# Side-chain replacements in an antibody Fv against citrate lyase acyl carrier protein

The starting design was an antibody Fv modelled against a mostly helical face of citrate lyase acyl carrier protein from an unclassified Desulfovibrio.

Starting design: VH: EVQLQQSGPELVKPGASVKISCKASGYTSTSRGFNWVKQSHGKSLEWIGDIYPFFNEISYNQKFKARATLTVDKSSSTAYMELRSLTSEDSAVYYCVKNDRGTPSSNDGVVWGTGTTVTVSS VL: DIVMTQSPASLAVSLGQRATISCRASKSLDLLGKSFLHWYQQKPGQPPKLLIYLASNLASGVPVRFSGSGSGTDFTLNIHPVEEEDVATYYCQHKYDGPWTFGSGTKLEIK

Target: MHLSKIGEAGSAERGDILVTVTPAQEAGIQVELTGKPVILKQFGRQIKELIAETAAKSGVQHALISAKDGGALDCTIKARVRAAIQRAV

A model of the two together, with the target as the first chain:
């Protein structure tokens, strides 16, 4: 899958996640995650892994994904990642 | 059907090492960390550590950190735990464990491996 | 970090009566309005089986005679009425991402 532009979906509001997908030249998916410190300390690894896996399953091989988590459910995270990717094609 | 299939029982001598495998099958998601848990006879469960396969992030229980090595082969969805310098106190059943889903809001499931019995005998 | 104290270590209960098992944490297990305390049942030769997640929610396929309650640092598993198939060891567990902490276990027997 080729990404040609920056794609964005969601918001940083409570219960949502703001996802920004930027094409990258380097191989691999990088994830930068921000949010409430206590959430990131306790669950940040799980959230980053979920974002990366969702992008990889969508066919992405080269991207920087920035996410601002507002406390989103797994299904919301997956949906925002997929939408941001579609908007980056 | 989601399953974690572990390697078979091990009989080893004190001072040796053991490497246990845990293959995830039936999963549509590989993003959850592989956790390792020890259960000695008549004792509670002890967490050894975890490994998150996408970014290769590893954490160890300090008790095991000097002797344990966690690795993962992402392409085969197989996690490994190596434990070195075995003593009789390491005789136990070792489990790999994954959360079935999600973030804290969705953490309603868990899958346990089949277990691997390790016997350290002189 | 977190110490989990589970009591009693063993418990003998007549069929049809109530079994009550306690778990106490050295600090609050609450986050995001939820208590990250889980209960497991383990029968000999089997891996642990999840009974209750997030203090009070029944796992899929678990009978309603199992219930969990509590928040913060103090948690309870109740079994009522106790049936023969409930002979097992029960563990409380705290987990976030990691590390995981388990109680010492409670062995339930029928008297």
């Amino acid at each position: 899958m080729h990404l040609s532009k920056i794609g964005e979906a969601g918001s940083a509001e409570r219960g949502d996640i703001l996802v920004t997908v930027t094409p990258a030249q380097e191989a691999g998916i990088q994830v930068e995650l921000t949010g409430k410190p206590v959430i990131l300390k306790q669950f940040g690894r799980q959230i980053k892994e979920l974002i990366a896996e969702t992008a990889a399953k969508s066919g992405v091989q080269h991207a920087l994904i920035s996410a601002k988590d507002g406390g989103a459910l797994d299904c919301t995270i997956k949906a925002r990642v997929r939408a941001a990717i579609q908007r980056a094609v | 059907e989601v399953q974690l299939q572990q390697s078979g029982p091990e009989l080893v001598k004190p001072g040796a090492s053991v490497k246990i495998s845990c293959k995830a099958s039936g999963y549509t998601s590989t993003s959850r960390g592989f956790n390792w848990v020890k259960q000695s006879h008549g004792k509670s469960l002890e967490w050894i550590g975890d490994i998150y396969p996408f970014f290769n992030e590893i954490s160890y229980n300090q008790k095991f950190k000097a002797r344990a090595t966690l690795t993962v082969d992402k392409s085969s969805s197989t996690a490994y735990m190596e434990l070195r310098s075995l003593t009789s106190e390491d005789s136990a059943v070792y489990y790999c464990v994954k959360n079935d889903r999600g973030t804290p809001s969705s953490n309603d499931g868990v899958v346990w491996g089949t277990g691997t019995t390790v016997t350290v005998s002189s | 970090d977190i110490v989990m104290t589970q009591s009693p270590a063993s418990l003998a209960v007549s069929l049809g009566q109530r079994a009550t098992i306690s778990c106490r944490a050295s600090k609050s297990l609450d986050l995001l309005g939820k208590s990250f305390l889980h209960w497991y049942q383990q029968k000999p030769g089997q891996p642990p089986k999840l009974l209750i997640y997030l203090a009070s929610n029944l796992a899929s396929g678990v009978p309603v005679r199992f219930s969990g309650s509590g928040s913060g640092t103090d948690f309870t598993l109740n079994i009522h009425p106790v049936e023969e198939e409930d002979v097992a060891t029960y563990y409380c567990q705290h987990k976030y991402d990691g590390p995981w902490t388990f109680g010492s276990g409670t062995k339930l027997e029928i008297k």

All structures and changes in binding were predicted, and none was measured. Numbering is sequential along each chain, and residues without a heavy-chain or light-chain label belong to the target.

CDR-H1 hydrogen-bonded to target Glu53. CDR-H2 laid aromatic rings along the helix from Arg45 to Ala56 and formed salt bridges with Arg45 and Lys48. The light chain covered Val38, Ile39, Gln42 and Phe43 and also reached Arg45.

1. Light-chain D97W replaced a CDR-L3 aspartate that lay against Gln42 and Phe43, shared a backbone hydrogen bond with Gln42 and formed a salt bridge with Arg45. With it in place, the binder was predicted to underperform the starting design. Tryptophan only grazed Gln42, and light-chain Leu31 lost Ile39. The bulky ring apparently could not substitute for the aspartate's polar bonds.

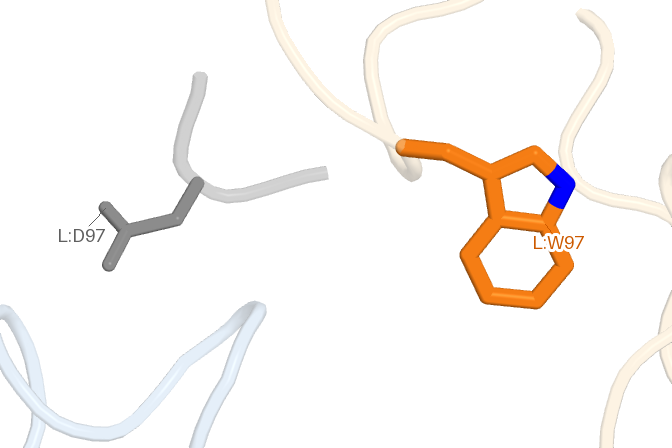
Light-chain D97W, with the old side chain gray and the new one orange; target residues, blue in close-ups, are too distant to appear here. Here and below, any dashes link polar atoms that lie close in one sampled model; some don't hold up in repeat predictions, and the text doesn't count them.

2. Heavy-chain Y52Q replaced a CDR-H2 tyrosine that rested on Arg45, Gln46 and Glu49. The computed verdict was a severely impaired binder. The complex could not be placed reliably, so the new contacts were unknown, but the ring probably supplied a broad surface that flexible glutamine lacked.

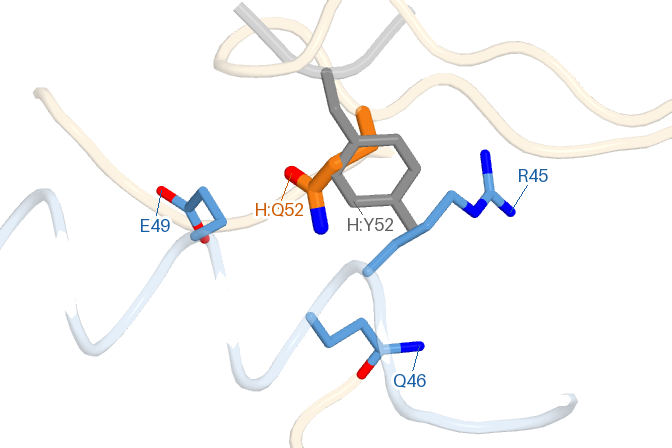
Heavy-chain Y52Q with target Arg45, Gln46 and Glu49.

3. Heavy-chain R101G removed a CDR-H3 arginine side chain at the edge of contact with Asp74. The predicted affinity exceeded that of the starting design, and this became the working design. Glycine was similarly marginal to Asp74, and heavy-chain Glu57 lost its salt bridge with Lys48. These contacts did not explain the gain, though shedding a large side chain may have eased the loop's fit.

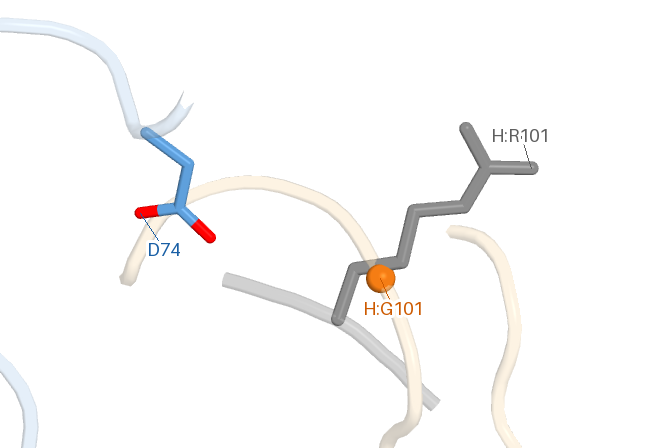
Heavy-chain R101G with target Asp74.

4. Light-chain Y96D replaced a CDR-L3 tyrosine that leaned on Gln42 and Phe43. In the predictions, it appeared to compromise binding. Aspartate kept only a faint contact with Gln42, although light-chain Asp97 gained contacts with Gln42 and Arg45. A short, charged side chain was probably poor cover for this partly nonpolar patch.

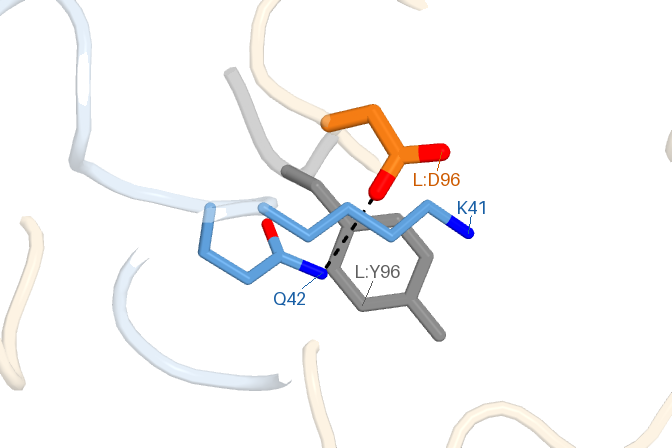
Light-chain Y96D with target Lys41 and Gln42.

5. Heavy-chain S29F+S105G+D108Y changed a CDR-H1 serine then just brushing Glu53, a CDR-H3 serine brushing Leu73, and a CDR-H3 aspartate without a lasting contact. As a result, predicted affinity decreased. Neither new ring engaged the target, and the glycine stayed marginal to Leu73. Heavy-chain Arg32 came near Lys78, a possible source of repulsion, but no single replacement could be blamed.

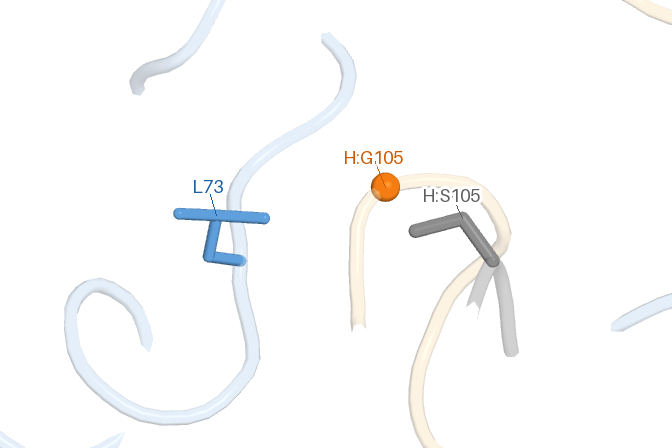
Heavy-chain S105G with target Leu73.

6. Heavy-chain I58V+G101N was combined with light-chain Y96L. The CDR-H2 isoleucine had no stable contact, the glycine skimmed Asp74, and the tyrosine lay against Gln42 and Phe43. With these in place, the binder outperformed the working design in the predictions, and all three were carried forward. Valine stayed off the target, asparagine hydrogen-bonded through its backbone to Gln46, and leucine still met Gln42. Light-chain Asp97 switched its salt bridge from Arg45 to Lys41 and lost its backbone-to-backbone bond with Gln42. The bond to Gln46 may have helped, but the replacements were not tested separately.

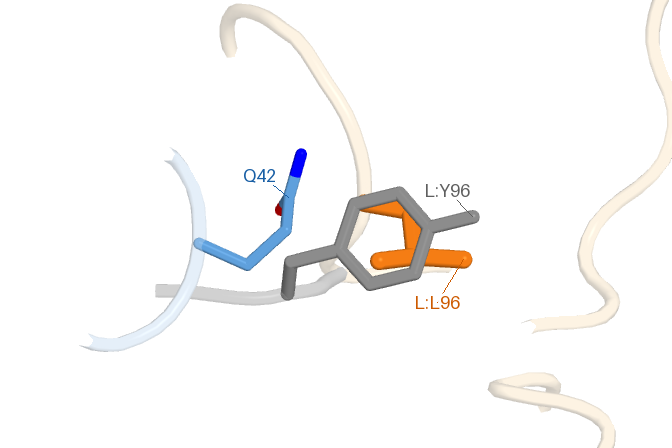
Light-chain Y96L with target Gln42.

7. Heavy-chain F54S replaced a CDR-H2 phenylalanine nestled against Ile29, Ala52, Glu53 and Ala56, with its backbone bonded to Glu49. The verdict was a binder predicted to be greatly impaired. Serine kept that bond and added another to Glu49, but the ring's packing vanished and heavy-chain Phe55 lost its hold on Glu49. A hydrogen bond seemingly could not repay the loss of hydrophobic burial.

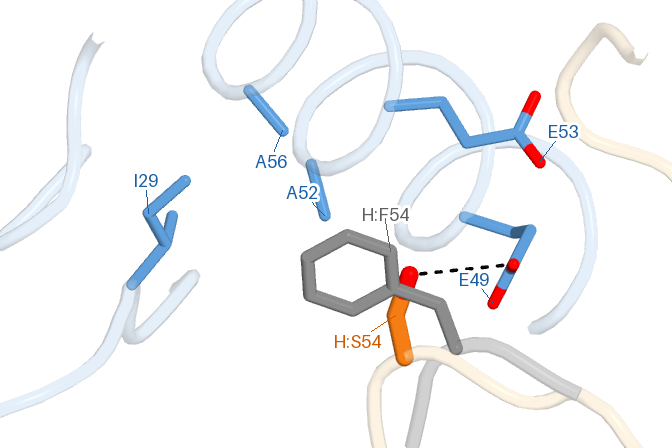
Heavy-chain F54S with target Ile29, Glu49, Ala52, Glu53 and Ala56.

8. Heavy-chain R32M replaced a CDR-H1 arginine that had no consistent partner on the target. The computed affinity trailed that of the working design. Methionine just reached Gln46. Heavy-chain Ser29 and Thr30 lost hydrogen bonds to Glu53, and heavy-chain Phe55 lost its bond to Glu49, although neighbours gained contacts with both glutamates. The arginine may have helped indirectly, through loop shape or its charge near an acidic surface.

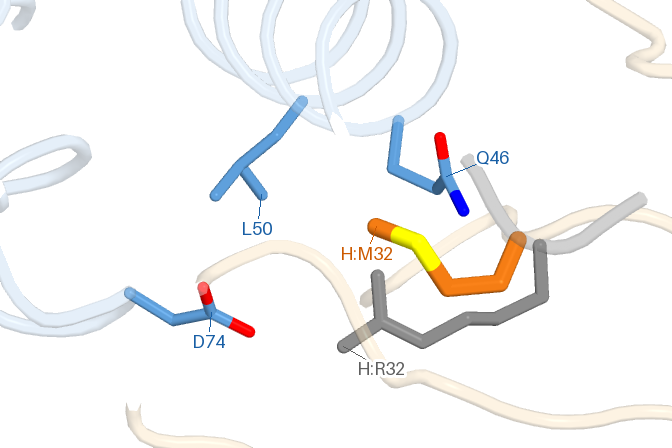
Heavy-chain R32M with target Gln46, Leu50 and Asp74.

9. Heavy-chain P104R replaced a CDR-H3 proline that sat against Phe43. By computation it appeared neutral, and it was not kept. Arginine formed a salt bridge with Asp69 and hydrogen-bonded to the backbone of Gly71 and Ala72. Heavy-chain Thr103 gained Gln46, while heavy-chain Ser105 lost Leu73. The new polar bonds may only have offset lost packing and proline's rigidity.

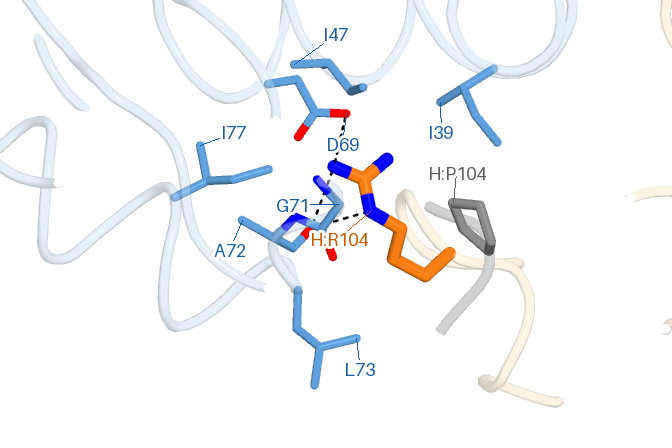
Heavy-chain P104R with nearby target residues, including Asp69, Gly71, Ala72 and Leu73.

10. Light-chain K95R replaced a CDR-L3 lysine in glancing contact with Gln42. Predicted affinity held, and the working design kept lysine. Arginine found no regular partner, although heavy-chain Asn101 settled against Gln46. Exchanging positive side chains at the rim of the interface probably mattered little.

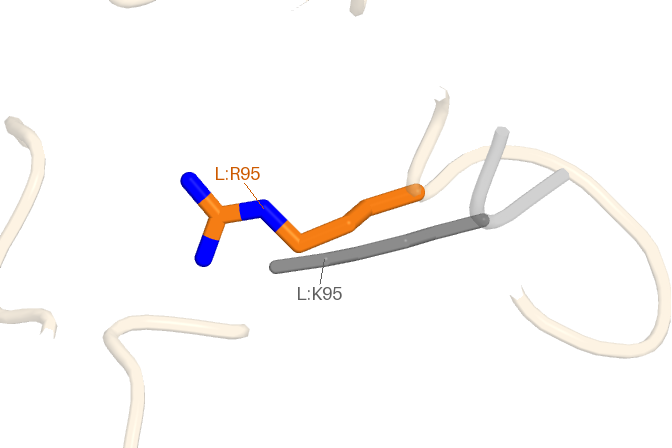
Light-chain K95R, with no target residue near enough to be shown.

11. Light-chain D97Y replaced the aspartate that now paired with Lys41 and bonded through its backbone to Gln42. With tyrosine in place, the binder was predicted to underperform the working design. The ring rested on Gln42 but preserved neither polar interaction. As with tryptophan, aromatic bulk seemed a poor exchange for an acid beside the target's basic residues.

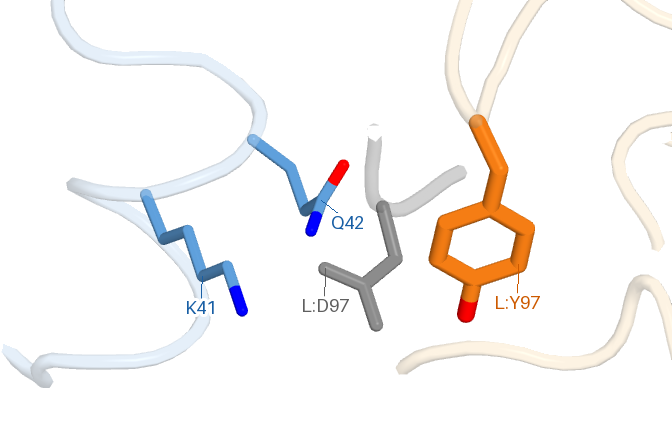
Light-chain D97Y with target Lys41 and Gln42.

12. Heavy-chain G102V replaced a CDR-H3 glycine that lightly touched Phe43 and Gln46. The modelled verdict was an impaired binder. Valine engaged them no more closely. Heavy-chain Asn101 lost its backbone bond to Gln46 and light-chain Leu31 lost Gln42, although heavy-chain Ser31 gained contacts with Glu53. The branched side chain may have disturbed a loop shape that glycine allowed.

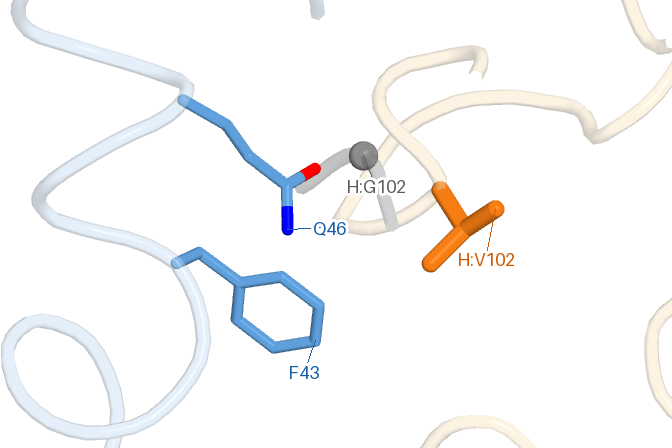
Heavy-chain G102V with target Phe43 and Gln46.

13. Heavy-chain T30R replaced a CDR-H1 threonine that lay against Glu53 and bonded to it through the backbone. The predicted affinity fell far behind that of the working design. Despite its complementary charge, arginine made no lasting contact. Heavy-chain Phe55 also lost packing against Glu49, and heavy-chain Asn101 lost its bond to Gln46. Compact threonine probably fitted better against the helix.

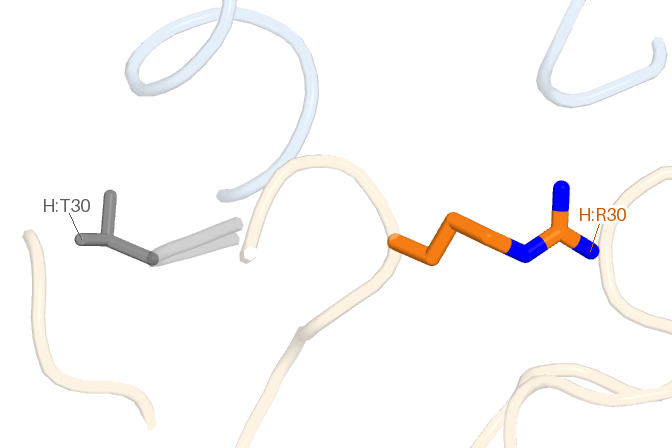
Heavy-chain T30R, with no target residue near enough to be shown.

14. Heavy-chain F54L exchanged the ring covering Ile29, Ala52, Glu53 and Ala56 for a smaller aliphatic group. In the predictions, it appeared to compromise binding severely. No dependable arrangement of the complex emerged. Taken with the serine result, this suggested that the site needed phenylalanine's size or flatness as well as its hydrophobicity.

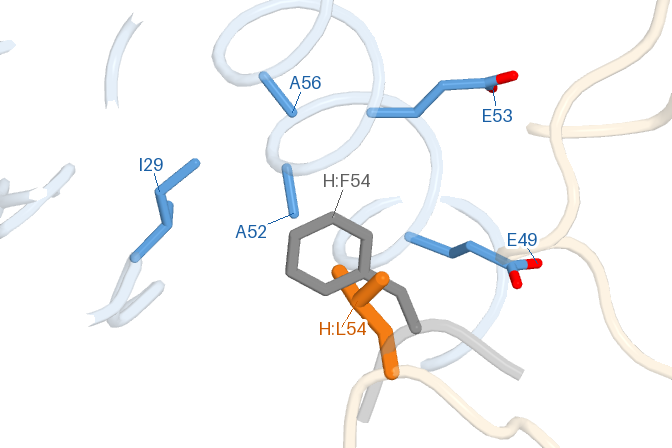
Heavy-chain F54L with target Ile29, Glu49, Ala52, Glu53 and Ala56.

15. Heavy-chain G102A added a methyl group to the glycine that skirted Phe43 and Gln46. As a result, computed affinity decreased. Alanine packed against Gln46 and Leu50, and both it and heavy-chain Thr103 made backbone hydrogen bonds to Asp74. Yet heavy-chain Asn101 lost its bond to Gln46, as it had with valine, suggesting that even a small side chain shifted the loop unfavorably.

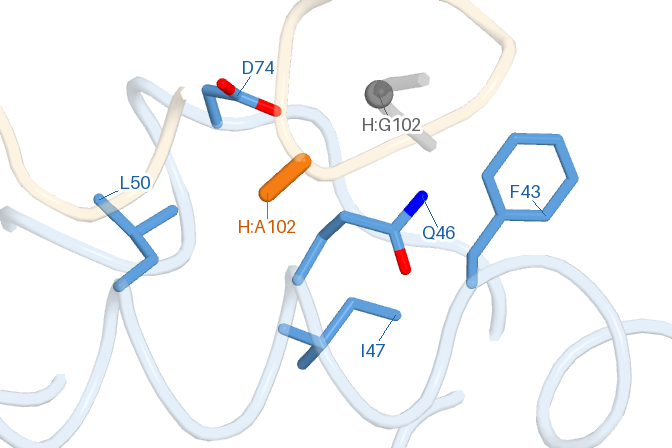
Heavy-chain G102A with target Phe43, Gln46, Ile47, Leu50 and Asp74.

16. Heavy-chain N56G replaced a CDR-H2 asparagine that made no sustained contact. With glycine in place, the binder was predicted to outperform the working design, and the replacement was kept. Glycine only grazed Glu49, while heavy-chain Ser31 gained packing against Gln46. Direct contacts explained little, but a more permissive backbone may have helped seat the adjacent heavy-chain Phe54 and Phe55.

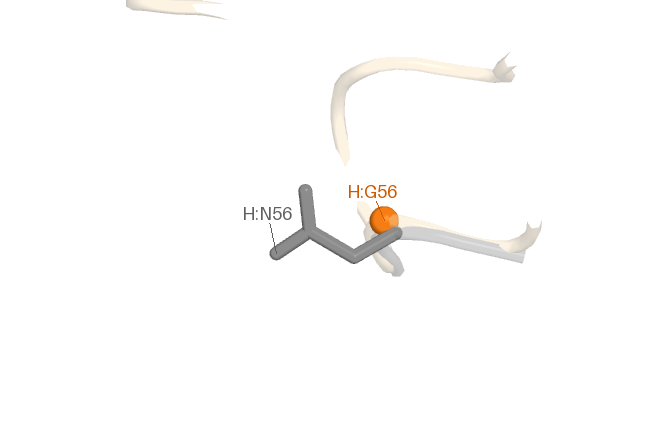
Heavy-chain N56G, with no target residue near enough to be shown.

17. Heavy-chain S29K+F54N+T103V changed a serine hydrogen-bonded to Glu53, the phenylalanine over Ile29, Ala52, Glu53 and Ala56, and a CDR-H3 threonine against Phe43. The predicted verdict was a heavily impaired binder. Lysine found no partner, asparagine met only Glu49 and Ala52, and valine kept Phe43. Heavy-chain Thr30 lost Glu49 and Glu53, while heavy-chain Arg32 gained a salt bridge with Asp74. Given the earlier single replacements, losing the ring was a likely cause, though the other changes may have contributed.

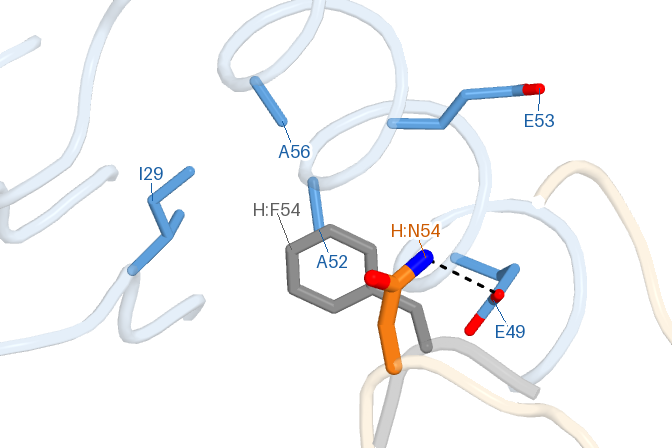
Heavy-chain F54N with target Ile29, Glu49, Ala52, Glu53 and Ala56.

18. Heavy-chain T30R+S105N was combined with light-chain F36I. The threonine had bonded to Glu49 and Glu53, the serine had rested on Leu73, and the CDR-L1 phenylalanine had met Phe43. The expected affinity trailed that of the working design. Arginine held Glu53 this time but not Glu49, asparagine kept Leu73, and isoleucine lost Phe43. Heavy-chain Ser31 and Asn101 also lost interactions with Gln46. Both the arginine and the missing ring plausibly contributed, in unknown shares.

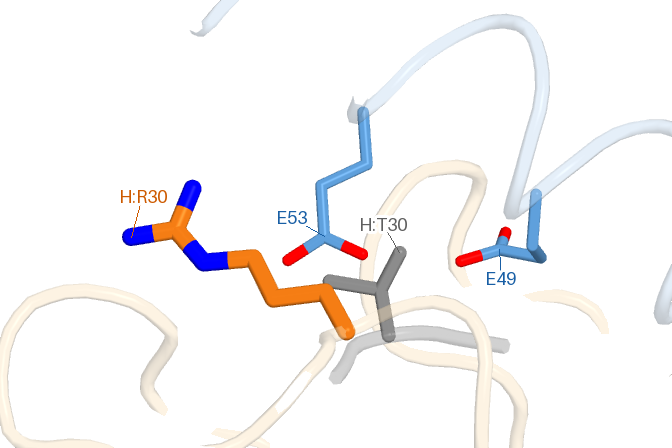
Heavy-chain T30R with target Glu49 and Glu53.

The best design overall was design 16, which was predicted to bind far better than the start and had a confidently modelled interface. It carried heavy-chain N56G+I58V+R101N and light-chain Y96L.

Final design: VH: EVQLQQSGPELVKPGASVKISCKASGYTSTSRGFNWVKQSHGKSLEWIGDIYPFFGEVSYNQKFKARATLTVDKSSSTAYMELRSLTSEDSAVYYCVKNDNGTPSSNDGVVWGTGTTVTVSS VL: DIVMTQSPASLAVSLGQRATISCRASKSLDLLGKSFLHWYQQKPGQPPKLLIYLASNLASGVPVRFSGSGSGTDFTLNIHPVEEEDVATYYCQHKLDGPWTFGSGTKLEIK

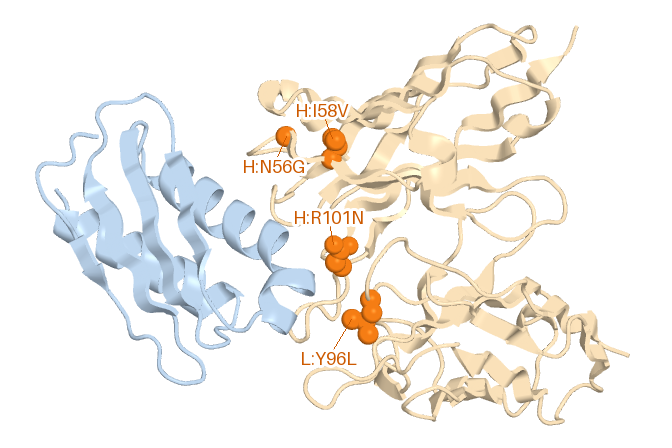
The final complex, with the target pale blue, the binder pale orange and the side chains that differ from the start as orange spheres.

Against this target, the predictions favored an aromatic CDR-H2, with heavy-chain Tyr52 over Arg45, Gln46 and Glu49, and heavy-chain Phe54 on the nonpolar patch of Ile29, Ala52 and Ala56. Heavy-chain Phe55 extended that surface, and heavy-chain Asp50 and Glu57 paired with Arg45 and Lys48, although these were never varied. Around this core, the predictions favored small polar residues facing Glu53, notably heavy-chain Thr30, and an acid at light-chain position 97 near Lys41 and Arg45. They also favored glycine at heavy-chain positions 56 and 102, and arginine over methionine at heavy-chain position 32. Heavy-chain Asn101 at Gln46 and light-chain Leu96 at Gln42 were supported only as part of a combination.

The changes to avoid were removing the rings at heavy-chain positions 52 and 54, placing arginine at heavy-chain position 30, and adding a side chain at heavy-chain position 102. An acid at light-chain position 96 and an aromatic at light-chain position 97 were also disfavored. New contacts gave no assurance of better predicted binding when they came at the expense of existing ones.